# Side-chain replacements in a minibinder against an Enterococcus FeS cluster biogenesis protein

The target, an FeS cluster biogenesis domain-containing protein from Enterococcus: MELVISEEAKDYIEKKVPSYQKVVLDFEDGDSPFKINASSCGLDVGFRLVLLQDADESKLDFSNYQSTVNTSMGEVYLKESSKLYLDDNTRLVFDPKYMRLQLKGDNSGTIANSVEIYEA

The starting minibinder, 91 residues long: SSAPERLFRRMRRVIDEFKEKSQEHEGGLISDKEIRKEMKEARRRLRKIRKEYRKLRKIAKSEEDKLYLHLVRFLANKLERHLDRLEAELN

The site on the target comprised a helical patch bearing Leu84 and Tyr85, the strand residue Phe27, and loops around Asp29, Cys41 to Val45 and Ser108 to Asn113. The binder faced it with helices 1 and 3. All structures and binding changes described here were computed, not measured at the bench.

1. The first design combined I15F and K19R on helix 1. Both old residues touched target Leu43, and Lys19 also formed a salt bridge with target Asp44. The pair was expected to enhance affinity and became the baseline. Phe15 spread across target Leu43, Asp44 and Val45, while Arg19 kept the bridge and hydrogen-bonded to the target backbone at Thr110 and Ile111. A broader ring and a branched hydrogen-bond donor probably outweighed the contacts that helix 3 lost.

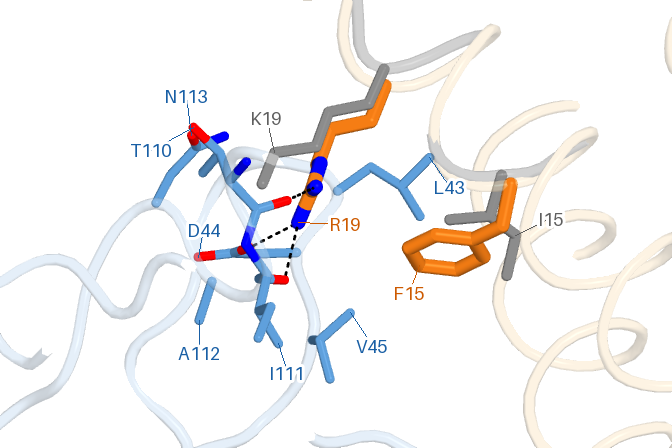
I15F and K19R near target Leu43, Asp44, Thr110 and Ile111, with old side chains gray, new ones orange and target residues blue. Each close-up shows one of several predicted models, with close polar atoms joined by dashes; the description keeps to bonds found in a majority of the models.

2. R12K came with E64Y. Arg12 had hydrogen-bonded to target Ser108 and the Tyr85 backbone, while Glu64 grazed target Leu84. Predicted affinity was higher, and both replacements were kept. Lys12 still reached Ser108 and lay against Tyr85 but lost the backbone bond; Tyr64 only brushed target Glu80 and Leu84. These contacts hardly explain the gain, though removing an acid near Glu80 may have helped.

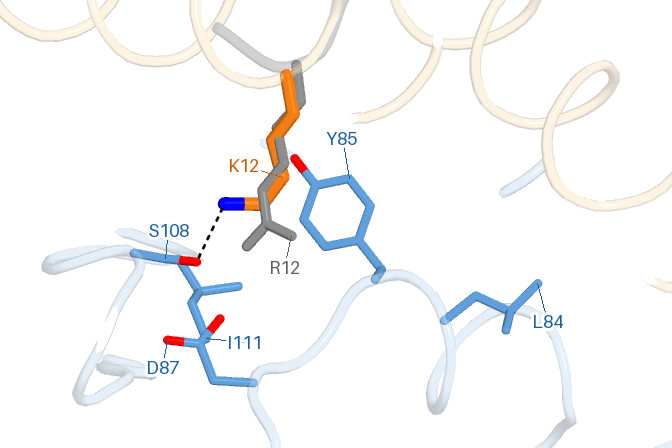
R12K beside target Tyr85 and Ser108.

3. Y64H and L79F replaced residues in light contact with the target, Tyr64 at Glu80 and Leu84, and Leu79 at Leu43. The modelled interaction got much weaker. His64 settled on Leu84 and Phe79 on Leu43, so closer contact was not enough, and the cause remained unclear.

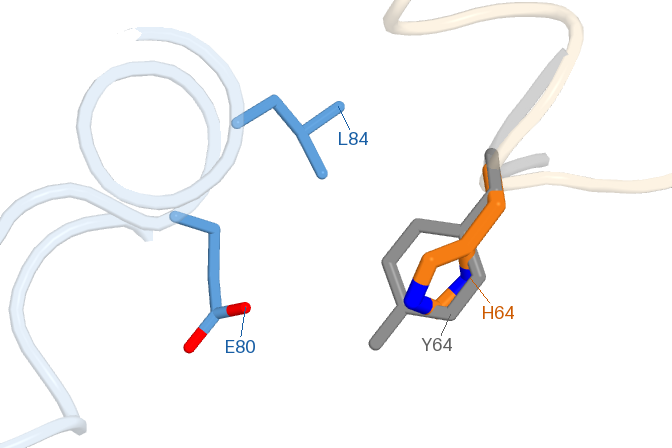
Y64H beside target Glu80 and Leu84.

4. R19L, E26K and R85K were made together. Arg19 linked target Asp44 to the Thr110 loop, whereas binder Glu26 and Arg85 merely skimmed the target around Gly42. This design scored far below the baseline and had no reliable binding geometry. Leucine can make neither a salt bridge nor side-chain hydrogen bonds, making R19L the likeliest cause.

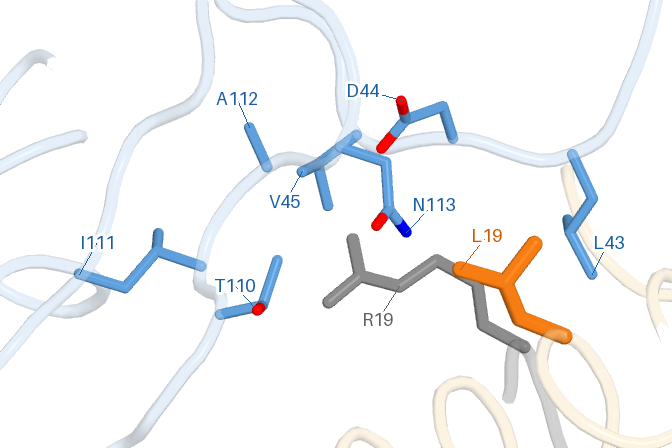
R19L near target Asp44, Thr110 and Ile111.

5. R19Q and Y64E changed the same bridging arginine and the tyrosine near target Glu80. The result was a much poorer predicted binder that could not be placed with confidence. Glutamine is shorter than arginine and uncharged, and the restored glutamate may have been repelled by Glu80.

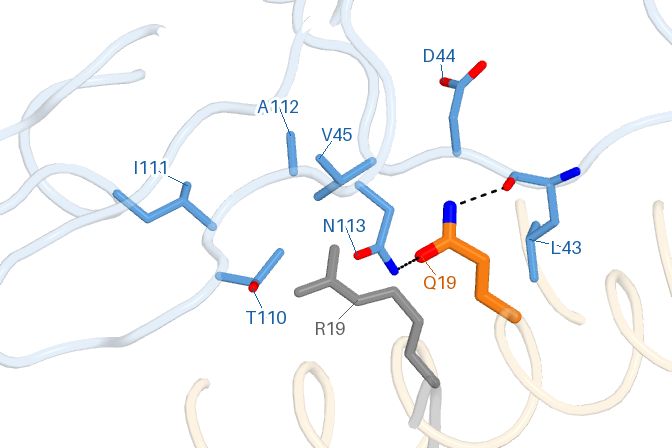
R19Q near target Asp44, Thr110 and Ile111.

6. Gln23, hydrogen-bonded to target Asn113, and Leu71, resting on target Phe27, were exchanged in Q23L and L71Y. Predicted affinity fell sharply, leaving the orientation uncertain. Leucine cannot make the bond to Asn113, and tyrosine may have been too bulky beside Phe27.

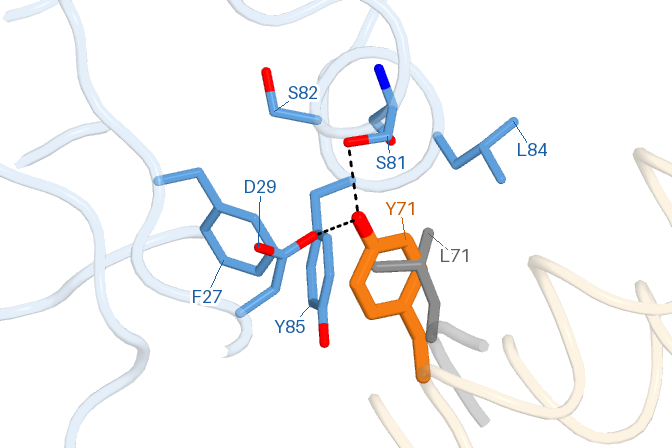
L71Y among target Phe27, Leu84 and Tyr85.

7. F15M and L71R altered hydrophobic contacts with the target's Leu43 loop and Phe27, respectively. They were expected to reduce affinity greatly, and no dependable complex emerged. Methionine lacks the broad face of a ring, and arginine would bring a charge into greasy surroundings.

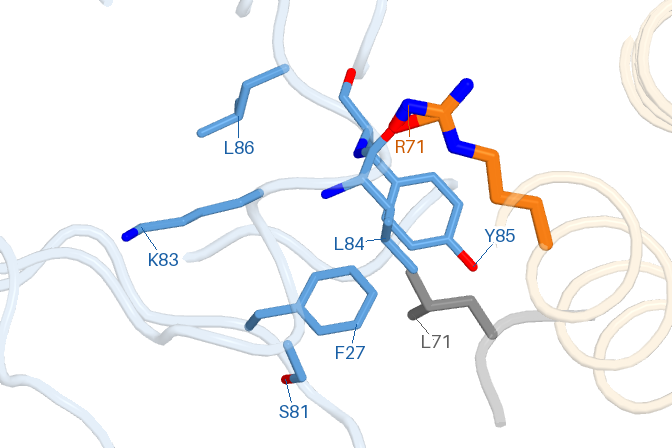
L71R near target Phe27, Leu84 and Tyr85.

8. Y64K and R85H involved peripheral residues, Tyr64 near target Glu80 and Leu84, and Arg85 near target Cys41 and Gly42. The design scored well below the baseline. Lys64 lay against Leu84 without pairing with Glu80, and His85 made no lasting contact. So large a loss was hard to explain from these contacts.

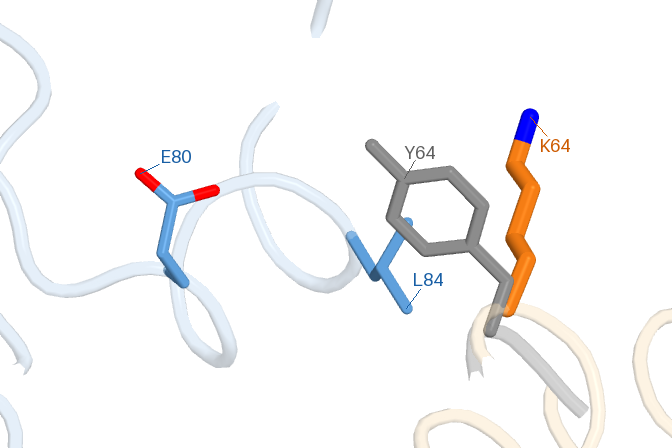
Y64K beside target Glu80 and Leu84.

9. Y64W and Y68F changed two tyrosines around target Leu84, the first brushing it and the second packed against it. The modelled interaction became far weaker, with no settled arrangement. Both positions stayed aromatic, so the missing hydroxyls or the bulk of tryptophan may have mattered.

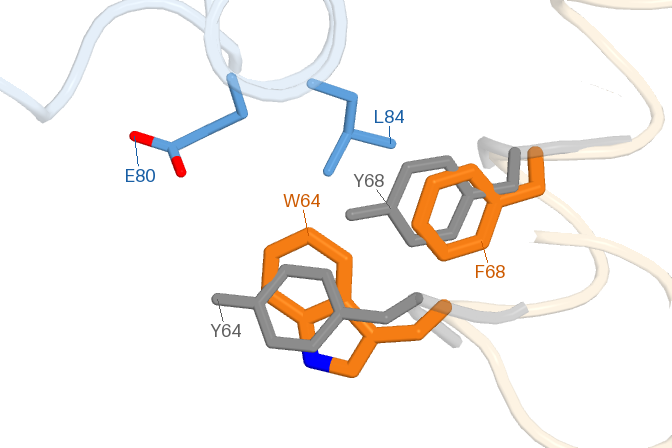
Y64W and Y68F near target Glu80 and Leu84.

10. Q23L was paired with F74Q. Gln23 bonded to target Asn113, and Phe74 covered target Glu28 and Asp29. Predicted affinity was much lower. Leu23 only grazed Asn113, while Gln74 stayed on Asp29 and hydrogen-bonded to its backbone. That bond apparently could not offset losing the Asn113 bond, the nonpolar cover, or both.

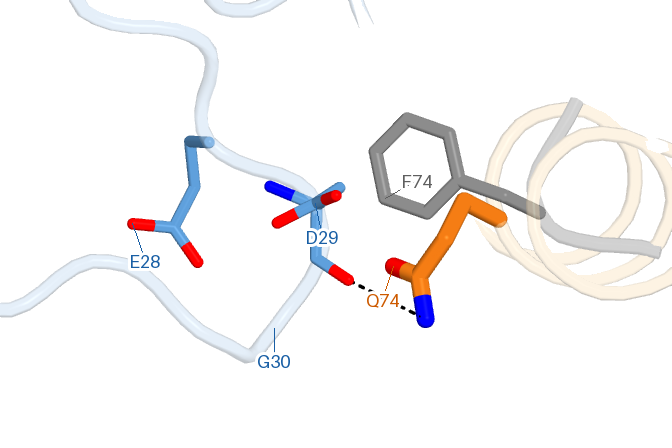
F74Q beside target Glu28, Asp29 and Gly30.

11. D16V, L71S and L75F came next. Asp16 lightly touched target Tyr85, Ser108 and Thr110, Leu71 met target Phe27, and Leu75 met Tyr85. This was a far poorer predicted binder, with no trustworthy placement. Shrinking one leucine and enlarging the other plausibly spoiled the fit against the target's rings, though Asp16 may also have mattered.

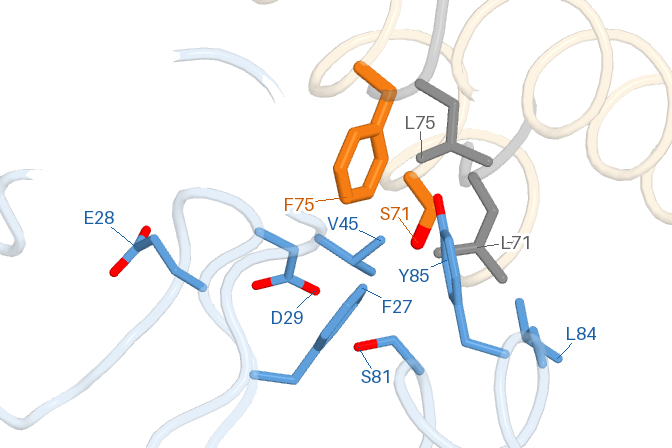
L71S and L75F near target Phe27 and Tyr85.

12. K12F, E26M and L67F were combined. On the target, Lys12 contacted Tyr85 and Ser108, Glu26 skimmed Gly42, and Leu67 lay across Glu80, Ser81 and Leu84. The design scored far below the baseline, and its position was poorly defined. Phenylalanine cannot bond to Ser108, and either new ring could have crowded the target helix.

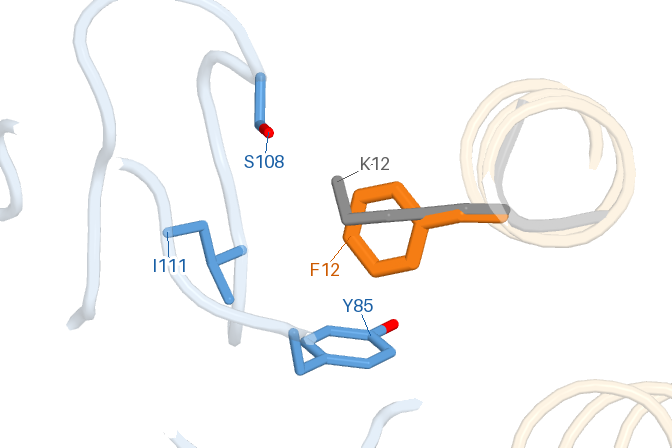
K12F, laid onto the earlier design's pose, near target Tyr85 and Ser108.

13. E63K, F74M and H82F all lay on helix 3. Glu63 had no persistent contact, Phe74 covered target Glu28 and Asp29, and His82 touched target Leu43. The modelled interaction got stronger, and this became the baseline. Met74 reached target Phe27 while keeping Asp29, Phe82 covered target Gly42 and Leu43, and Lys63 approached target Glu80. Binder Tyr64 also gained a hydrogen bond to Glu80, and Leu71 now met target Tyr85. Better nonpolar fit and charge matching may both have contributed.

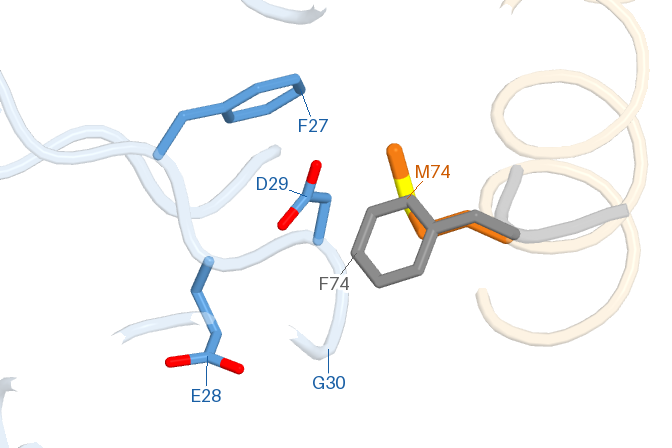
F74M beside target Phe27 and Asp29.

14. L75F and L79F enlarged leucines that lay against target Tyr85 and just within reach of target Leu43, respectively. The pair was expected to reduce affinity severely and gave no convincing complex. Each had already appeared in a much poorer predicted binder, suggesting limited room for rings here.

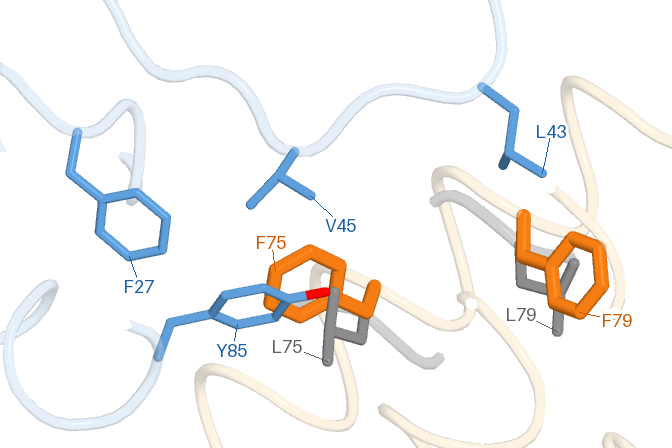
L75F and L79F near target Leu43 and Tyr85.

15. F15Y and R19V changed the ring lying on target Leu43 to Val45 and the arginine bridging to target Asp44. Predicted affinity was far lower, and the binding mode was unresolved. Valine, short and nonpolar, could replace none of the arginine's polar contacts.

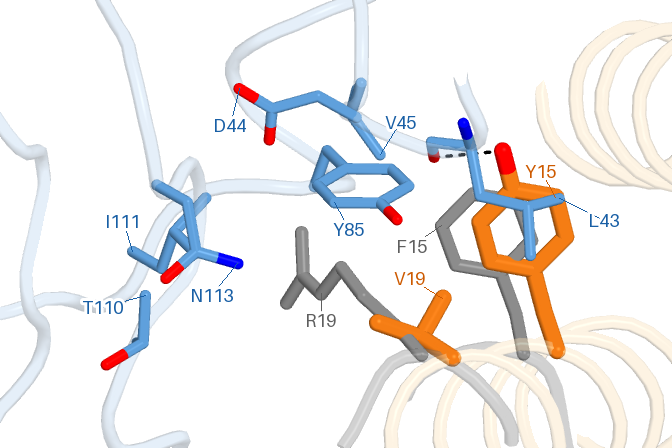
F15Y and R19V near target Leu43, Asp44 and Val45.

16. F8V, Y64W and L71Y were tested together. On the target, Phe8 touched Tyr85, Tyr64 engaged Glu80 and Leu84, and Leu71 met Phe27 and Tyr85. The design scored far below the baseline, without a credible orientation. Valine probably left a gap, and both larger rings had appeared in earlier designs that could not be placed.

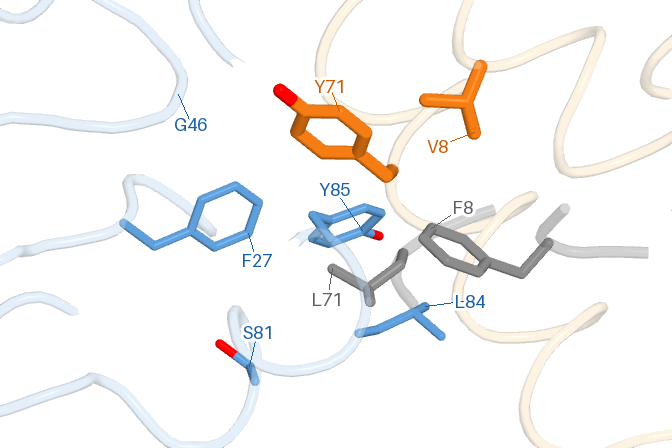
F8V and L71Y near target Phe27 and Tyr85.

17. F8I and H70R replaced the ring on target Tyr85 and a histidine hydrogen-bonded to the target's Asp29 backbone. The modelled interaction weakened greatly. Ile8 moved to target Leu84 and Arg70 to target Gly30, with no salt bridge to Asp29. The binder's bonds to target Ser108 and Glu80 also vanished, suggesting that it had shifted.

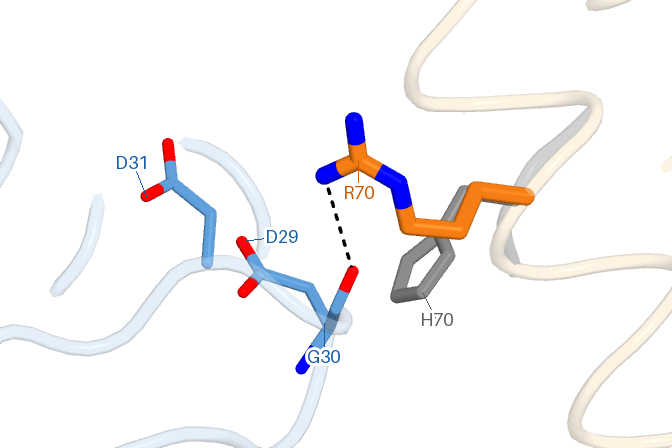
H70R near target Asp29 and Gly30, with the old binder laid onto the new pose.

18. F15Y and R19K revisited the residues spanning target Leu43 to Val45 and linking target Asp44 to the Thr110 loop. The design was a much poorer predicted binder. Tyr15 hydrogen-bonded to the Leu43 backbone but left Asp44 and Val45. Lys19 kept the salt bridge but lost the bonds to target Thr110 and Ile111, and the binder's bonds to target Ser108 and Glu80 disappeared too. Preserving the charge was apparently insufficient, although the added hydroxyl may share responsibility.

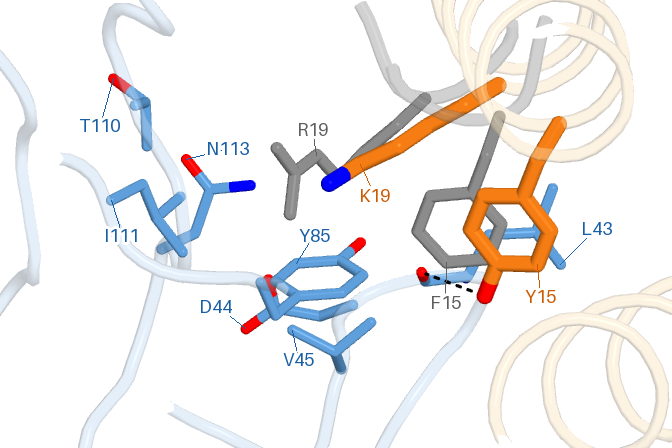
F15Y and R19K near target Leu43, Asp44, Thr110 and Ile111.

Design 13 was the best overall, with a confidently modelled interface and far higher predicted affinity than the start. It carried R12K, I15F, K19R, E63K, E64Y, F74M and H82F.

Its sequence: SSAPERLFRRMKRVFDEFREKSQEHEGGLISDKEIRKEMKEARRRLRKIRKEYRKLRKIAKSKYDKLYLHLVRMLANKLERFLDRLEAELN

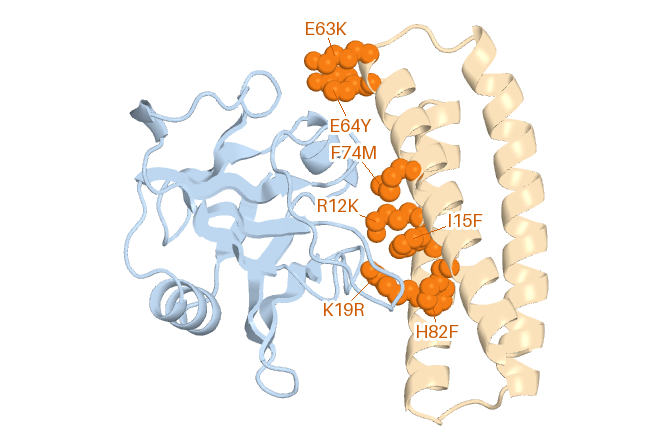
The final complex, with the target pale blue, the binder pale orange and side chains that differ from the start as orange spheres.

Because replacements always came in groups, preferences at single positions are inferences. The predictions favored nonpolar cover on the target's Leu43 loop, from binder Phe15 and Phe82, and on target Phe27, Leu84 and Tyr85, from binder Phe8, Leu67, Tyr68, Leu71, Met74 and Leu75. They also favored polar side chains that reached specific partners: binder Arg19 to target Asp44 and the Thr110 and Ile111 backbone, Lys12 to target Ser108, Gln23 to target Asn113, Tyr64 to target Glu80, and His70 to the target's Asp29 backbone.

On the binder, the predictions argued against giving up Arg19, Tyr64 or Leu71, shrinking Phe8, putting rings at 75 or 79, or adding a hydroxyl at 15. This target appeared to want closely fitted hydrophobic side chains, held in register by well-placed hydrogen bonds and a salt bridge.